User: The starting design is a nanobody against a plant inorganic diphosphatase. How does it sit on its target?

Target sequence: MAAIVVVFDFDRTLIDGDSDSWVVTEMGLSDLFHQLRSTLPWNSLMDRMMKELHSRGETADDIAECLKKTPVHPRIAAAIKAAHAFGCDLRILSDANQFFIEKILEHHDLMGCFSKIYTNPTFVDEEGRLRIFPYHDSTLSPHGCSLCPSNLCKACRGLVYFDCWIYCLWSPRFC

Starting nanobody: QVQLVESGGGLVQPGRSLRLSCAASGYSFSYLRMAWYRQAPGKQRELVASINYDGNAEYADSVKGRFTISRDNGKNTVYLQMNSLKPEDTAVYYCNVYLSDYWGQGTQVTVSS

Modelled complex:
């Protein structure tokens, strides 16, 4: 019964800022982040930041508490709830990761408003470390698209609509 | 590398119970919201229940009061207790990291006399 599909970027769209940068800054990783920024792809860099937090004794719960403090403008939260109540099919397409997006959305009671999140997966390993992986794990060209980052191809998600492309133009991270 | 495996499906008579399990190997989904979906032949896959890390659960109206989702974060396992089963509950049941592309292979539940 969804008549309209709306695809949102997460960072700088649903939240006021960037969730990766928020964690880096608020959890004291800025110096290490900048030291390693030029040597690692973004997802590998963020996974390395999770390793550093774990070595400092920070748990996934500590990271979640940090994320809950990320601002979500009340008007944006209200608009999402209203669009969902209207019957819109709301989806997220983001270069962030599943854990960061979920913890922010659950804190603001927005998780139930979305039908799908396309993002980099996160899991916890046997040592209790949060791990961030690329959505498209490829050393070649597994999704075959040259317009998107290799780790996440937004054109291959079945959201290859004009709406999906219009939304990509709103986010500098996708364009 | 990360795999969700469902078990516990089968053929049962109406009014009986089944308990489905979903386990992950290697990596854990214990901090993420987990869900059960089902798909009957010729129908769209539908959400049955979801549960967050803290144990807060949500249910589809068609199963409220009959099904209970639970999780054991120590065992990296999610359960679906299905009571008072009806023929309309016949479907393949899938475990899913809620709203993600990570799905199990499914387990068949058939409710028939």
């Amino acid at each position: 019964m969804a008549a309209i599909v709306v695809v949102f970027d997460f960072d700088r769209t649903l939240i006021d800022g960037d969730s990766d940068s928020w964690v880096v800054t608020e959890m004291g990783l800025s110096d290490l982040f900048h030291q390693l920024r030029s040597t690692l792809p973004w997802n590998s860099l963020m996974d390395r930041m999770m390793k550093e937090l774990h070595s400092r004794g920070e748990t996934a719960d500590d990271i979640a508490e940090c994320l809950k403090k990320t601002p979500v403008h009340p008007r944006i939260a209200a608009a999402i709830k209203a669009a969902h109540a209207f019957g819109c099919d709301l989806r997220i397409l983001s270069d962030a990761n599943q854990f960061f997006i979920e913890k922010i959305l659950e804190h603001h009671d927005l998780m139930g408003c979305f039908s799908k999140i396309y993002t980099n997966p996160t899991f916890v390993d046997e040592e209790g470390r949060l791990r961030i992986f690329p959505y498209h794990d490829s050393t070649l060209s597994p999704h075959g698209c040259s317009l998107c980052p290799s780790n996440l191809c937004k054109a291959c998600r079945g959201l290859v609509y004009f709406d999906c492309w219009i939304y990509c133009l709103w986010s500098p991270r996708f364009c | 590398q990360v795999q969700l495996v469902e078990s516990g499906g089968g053929l049962v008579q109406p009014g009986r119970s089944l308990r489905l399990s979903c386990a992950a190997s290697g990596y854990s989904f214990s901090y993420l919201r987990m869900a059960w979906y089902r798909q009957a032949p010729g129908k769209q896959r539908e959400l049955v229940a979801s549960i967050n890390y803290d144990g807060n659960a949500e249910y589809a109206d068609s199963v409220k009061g009959r099904f209970t989702i639970s999780r054991d974060n120590g065992k990296n396992t999610v359960y679906l207790q299905m009571n008072s089963l009806k023929p309309e509950d016949t479907a393949v049941y899938y475990c899913n990291v809620y709203l993600s592309d990570y799905w199990g292979q499914g387990t068949q539940v058939t409710v028939s006399s």

Advisor: All structures and outcomes here are computed, and none is measured in the laboratory. Numbering runs sequentially along each chain, without an antibody scheme.

The binder's CDR1 lies along the target strand bearing F123, V124 and D125, and reaches a helix where binder R33 forms a salt bridge with target E106. In CDR3, binder L99 rests against the target around M111 and I117, while binder D101 pairs with target K116 and R157.

User: The first trial combines Y31Q and Y53N. Binder Y31 in CDR1 contacts target A60, F99 and V124, with a backbone hydrogen bond to K103. Binder Y53 in CDR2 grazes target D61 and K103. How would this variant fare against the parent sequence, meaning the best design so far?

Advisor: Likely better, and both replacements are carried forward. Binder Q31 keeps the tyrosine's contacts, and N53 hydrogen bonds to target K103. That bond may explain the gain, but neither replacement is tested alone.

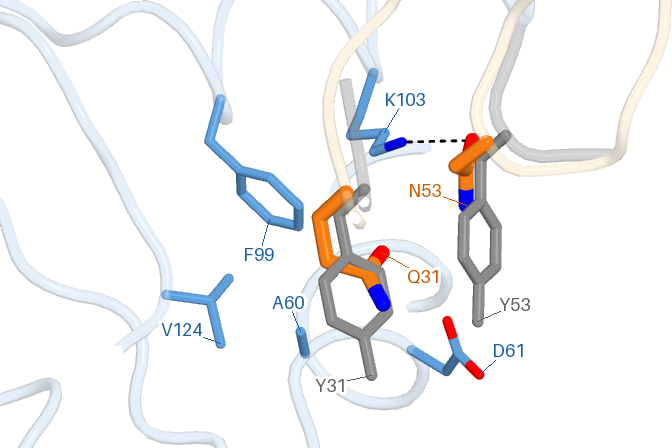
Y31Q and Y53N near target A60, D61, F99, K103 and V124, with old side chains gray, new ones orange and target residues blue. Dashes in these pictures mark polar contacts in a single prediction; the text goes by what most predictions agree on, which may be fewer bonds.

User: In CDR1, binder Y27 lies against target F123, V124, D125 and F133. Binder R33 has its salt bridge and a backbone hydrogen bond to target E102. Would you tag Y27R with R33G as better, worse or a tie?

Advisor: Worse by a wide predicted margin, with no reliable binding pose. Losing the aromatic packing, the salt bridge or both could be responsible.

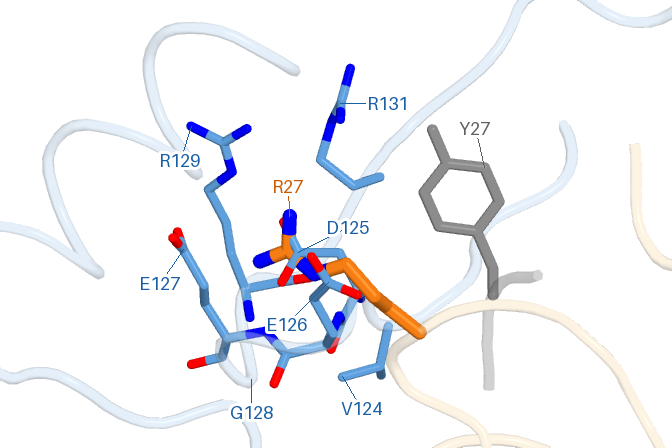
Y27R overlaid on the parent sequence's pose, near target V124, D125, E126 and R131.

User: Binder L99 in CDR3 touches target M111, F114, S115, K116 and I117, and its backbone bonds to that of I117. Is binding lost with L99Y?

Advisor: Yes, predicted binding declines steeply, and the binder cannot be placed with confidence. Tyrosine is probably too bulky for a spot where the two backbones come so close.

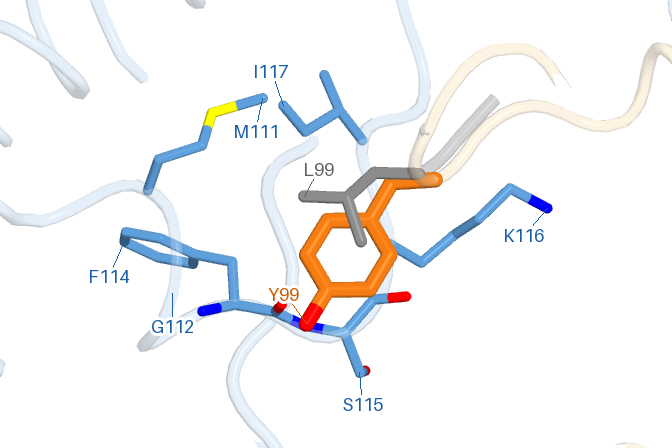
L99Y overlaid on the parent sequence's pose, near target M111, F114, K116 and I117.

User: Binder F29 in CDR1 rests on target F123. Should F29Q be considered a downgrade?

Advisor: Yes, a large predicted downgrade. Binder Q29 makes no stable contact, the pose shifts, and binder Y27 loses target V124, D125 and F133. A long polar side chain here seems to unsettle the neighbouring part of the loop.

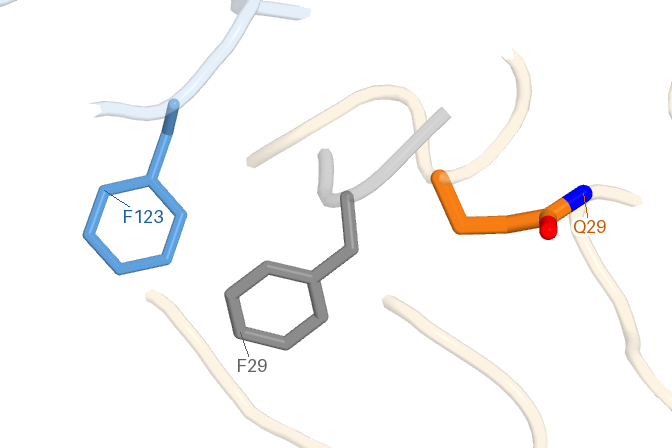
F29Q beside target F123.

User: Y27E replaces the binder ring that covers target F123, V124, D125 and F133. True or false: it would outperform the parent sequence.

Advisor: False, it is predicted to underperform badly, and no dependable pose emerges. Glutamate lacks the ring's flat surface, and its charge may also be unwelcome beside target D125.

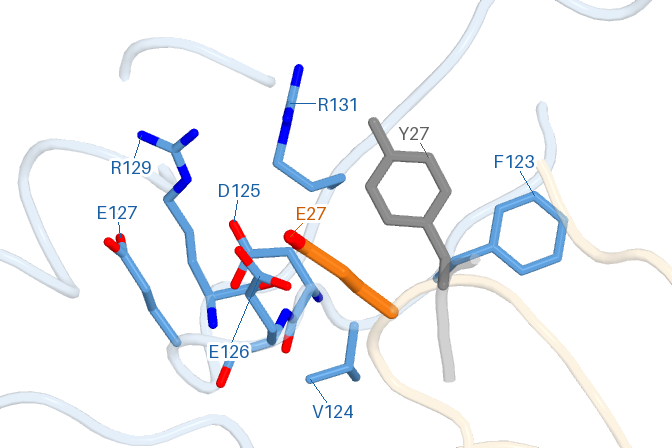
Y27E overlaid on the parent sequence's pose, near target F123, V124, D125 and E126.

User: Binder S28 in CDR1 touches target V124, and their backbones share a hydrogen bond. Were the binder to carry S28T, how would it fare?

Advisor: Likely worse than the parent sequence. The backbone bond survives, but the packing against target V124 goes. Threonine branches right beside the backbone, which may fit awkwardly here.

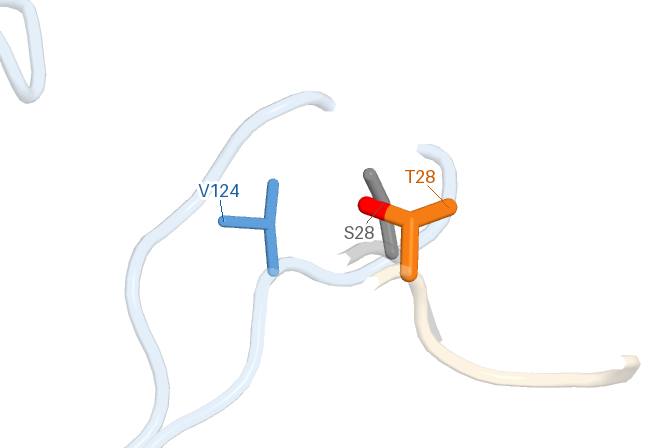
S28T beside target V124.

User: Binder L32 in CDR1 sits against the target helix at Q98 and F99. Is L32Y better, worse or a tie?

Advisor: Far worse in the prediction, with no trustworthy pose. The larger, rigid ring plausibly crowds a space that accommodates leucine.

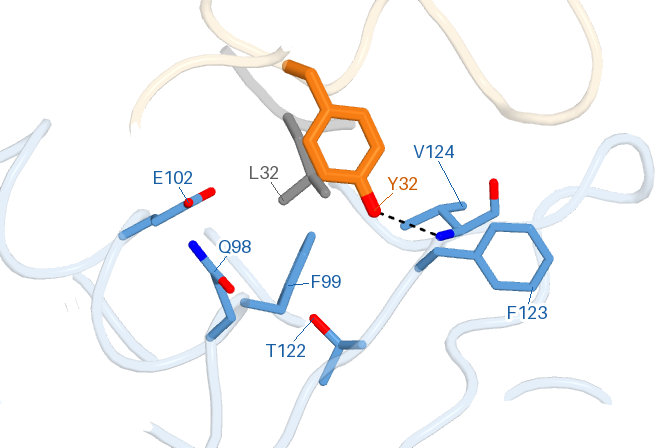
L32Y among target Q98, F99, E102 and F123.

User: F29T changes the binder phenylalanine that leans on target F123. Is binding lost?

Advisor: No, predicted binding improves, and F29T joins the parent sequence. Binder T29 still touches target F123. Binder Q1 gains packing against target F123 and F133, as does binder D101 against target Y135. Unlike glutamine, compact threonine preserves the local contact, and it may let the rest of the binder settle closer.

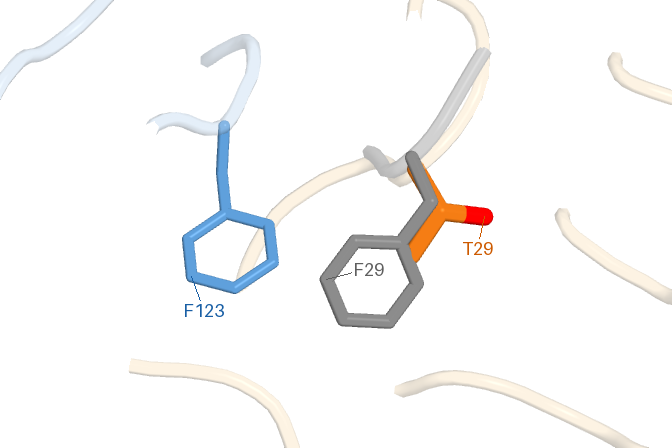
F29T beside target F123.

User: In this parent sequence, binder L32 contacts target F123. Would L32D count as a downgrade?

Advisor: Yes, a severe predicted downgrade that leaves the pose uncertain. Burying a charge beside an aromatic ring is usually costly. Together with L32Y, this suggests a need for a nonpolar side chain of moderate size.

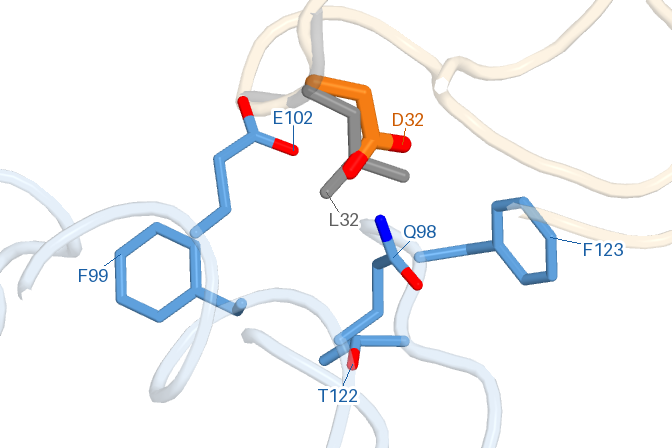
L32D overlaid on the parent sequence's pose, near target Q98, F99, E102 and F123.

User: Binder N52 in CDR2 brushes target E106. Binder D101 forms salt bridges with target K116 and R157, and both packs against and hydrogen bonds to target Y135. True or false: N52K with D101G would outperform the parent sequence.

Advisor: False, it is expected to fall far short, with no convincing pose. Glycine cannot make the aspartate's charge pairs, which is a plausible cause, although the lysine may do harm too.

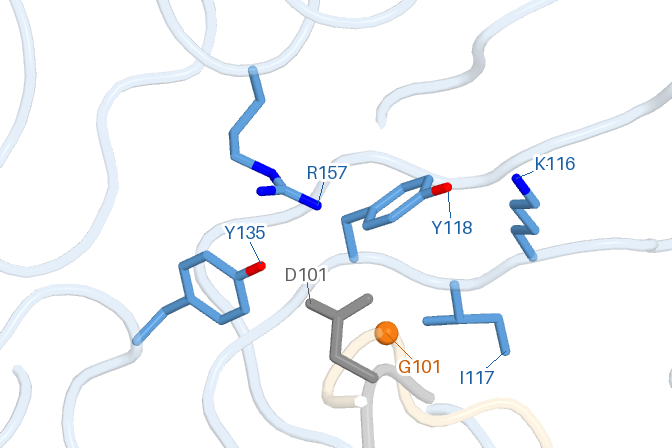
D101G near target K116, Y135 and R157.

User: Binder S28 contacts only target V124, through packing and the backbone bond. How would the binder fare with S28F?

Advisor: Likely better, and S28F enters the parent sequence. Binder F28 keeps both interactions and extends its packing to target D125 and E126. The ring appears to cover surface that serine cannot reach.

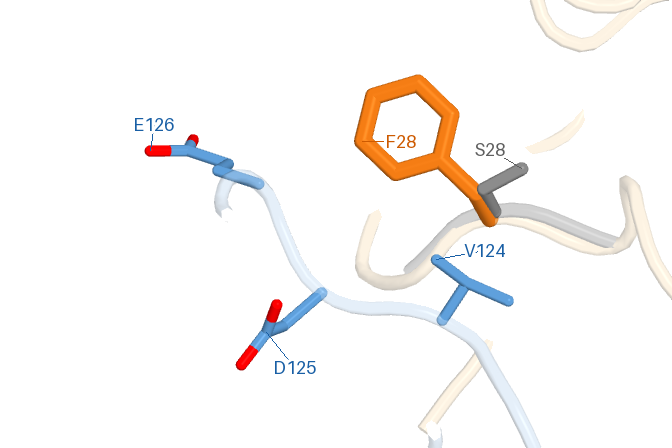
S28F alongside target V124, D125 and E126.

User: Binder Y27 still lies across target F123, V124, D125 and F133. Which tag fits Y27M: better, worse or tie?

Advisor: Worse, with a large predicted loss and no well-defined pose. Methionine is nonpolar and uncharged, so avoiding charge is apparently insufficient. The ring's shape probably matters against the target's two phenylalanines.

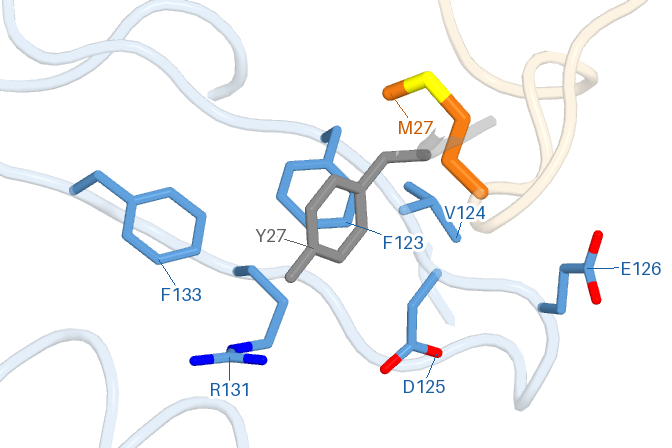
Y27M near target F123, V124, D125 and F133.

User: Binder F28 spans target V124, D125 and E126. Is binding lost with F28M?

Advisor: Yes, predicted binding declines. Binder M28 retains the backbone bond and packing with target V124 but gives up D125 and E126. This supports the idea that the ring's broader coverage is useful.

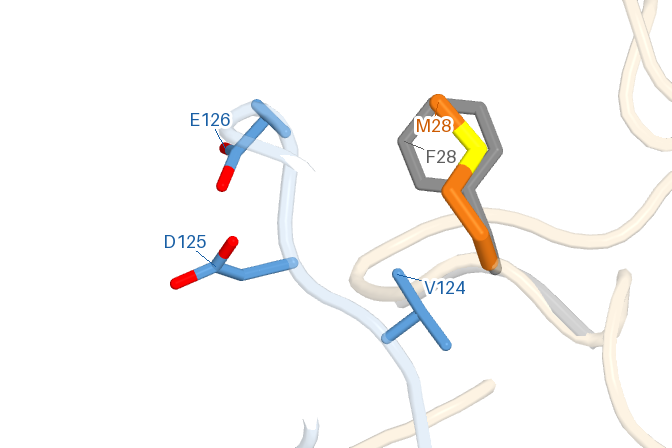
F28M alongside target V124, D125 and E126.

User: Binder N52 has only a glancing contact with target E106. Should N52Y be considered a downgrade?

Advisor: Yes, a major predicted downgrade, with no credible pose. That faint contact does not explain it. The ring may lack room, or asparagine may help shape CDR2.

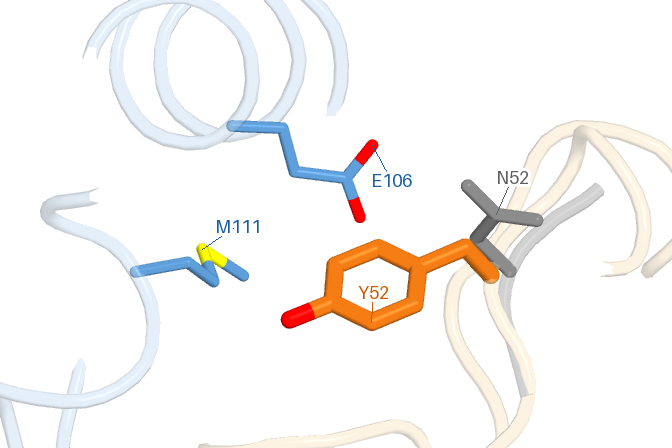
N52Y overlaid on the parent sequence's pose, near target E106 and M111.

User: Binder Q31 now touches target A60, F99, V124 and L130. True or false: Q31I would outperform the parent sequence.

Advisor: False, the two are predicted to roughly tie, so glutamine stays. Binder I31 keeps target F99, V124 and L130 but loses A60. This largely nonpolar patch seems to accept quite different side chains.

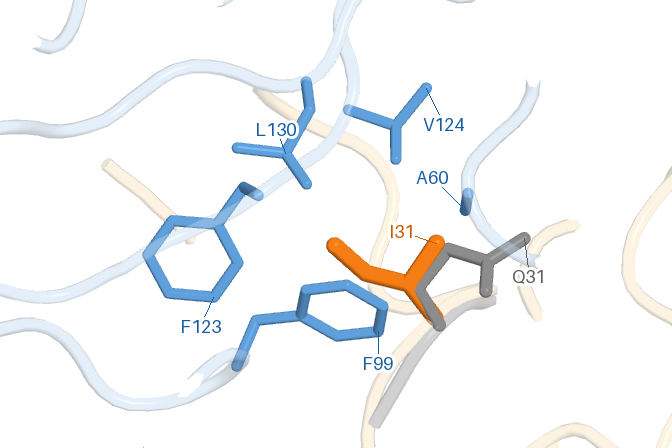
Q31I among target A60, F99, V124 and L130.

User: Binder S100 in CDR3 only skims target Q98, K116 and I117. Were the binder to carry S100G, how would it fare?

Advisor: Likely much worse, and its placement becomes unreliable. The contacts offer little explanation. Glycine's flexibility might loosen the loop that positions binder L99 and D101.

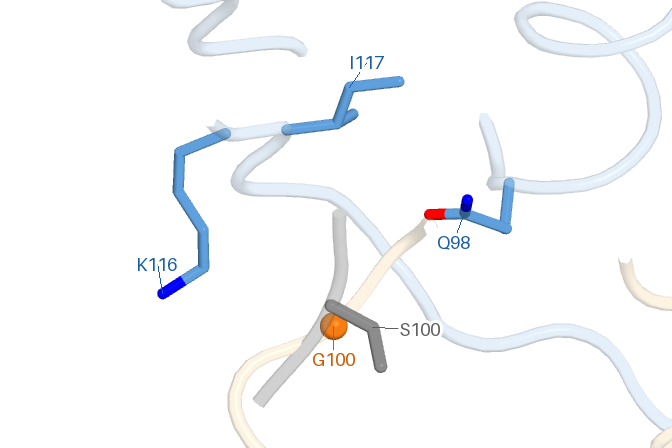
S100G overlaid on the parent sequence's pose, near target Q98, K116 and I117.

User: Binder F28 covers target V124, D125 and E126, while binder S100 lightly meets target Q98, K116 and I117. Is F28S with S100T better, worse or a tie?

Advisor: Worse, by prediction. Binder S28 keeps only its interactions with target V124. Binder T100 packs against target Q98, but binder Y98 loses its backbone hydrogen bond to that residue. Undoing the favorable S28F probably contributes, and the separate effect of S100T is unknown.

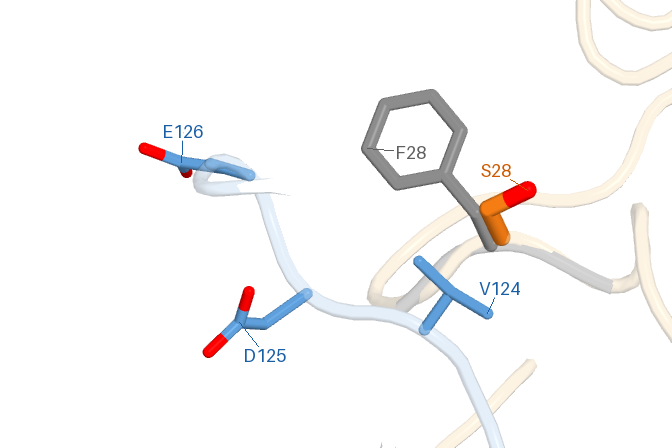
F28S alongside target V124, D125 and E126.

User: Binder L99 still contacts target M111 and F114 through I117, with its backbone bond intact. Is binding lost with L99Y in the current parent sequence?

Advisor: Yes, predicted binding again drops sharply, with no secure pose. The intervening CDR1 replacements do not seem to make room for tyrosine here.

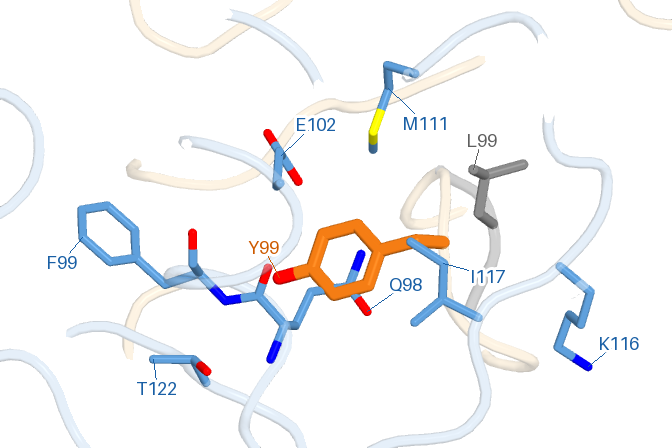
L99Y overlaid on the parent sequence's pose, near target Q98, E102, M111 and I117.

User: Which design is best overall, and what does this target want from a binder?

Advisor: The best carries S28F, F29T, Y31Q and Y53N. It is predicted to bind far better than the starting design, and its interface is modelled with confidence.

Its sequence: QVQLVESGGGLVQPGRSLRLSCAASGYFTSQLRMAWYRQAPGKQRELVASINNDGNAEYADSVKGRFTISRDNGKNTVYLQMNSLKPEDTAVYYCNVYLSDYWGQGTQVTVSS

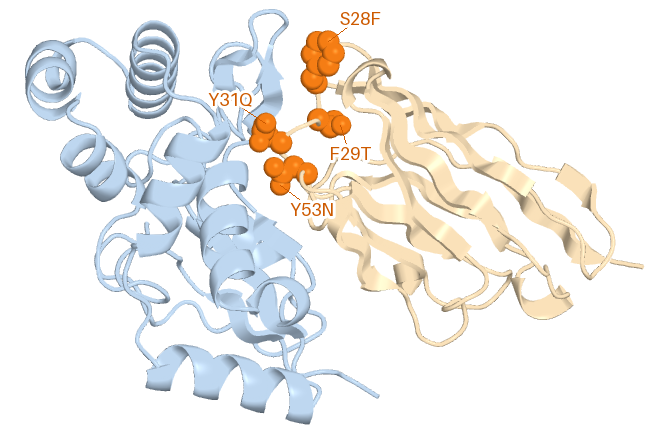
The final complex, with the target pale blue, the binder pale orange and the side chains that differ from the start as orange spheres.

The predictions favor a CDR1 that covers the target's F123 to E126 stretch and nearby F133. That means aromatic rings at binder positions 27 and 28, a backbone bond from 28 to target V124, compact threonine at 29 and leucine at 32. Binder position 31 accepts glutamine or isoleucine about equally. In CDR3, they favor leucine at 99, with its backbone bonded to target I117.

Polar contacts complete the modelled interface: binder R33 with target E106, binder N53 with target K103, and binder D101 with target K116 and Y135. Their individual worth is uncertain, since each changes only alongside another replacement.

In the binder, the predictions disfavor giving up the rings at 27 or 28, glutamine at 29, aspartate at 32, tyrosine at 32, 52 or 99, and glycine at 100. Positions 52 and 100 suggest that even a residue with little target contact can be costly to replace.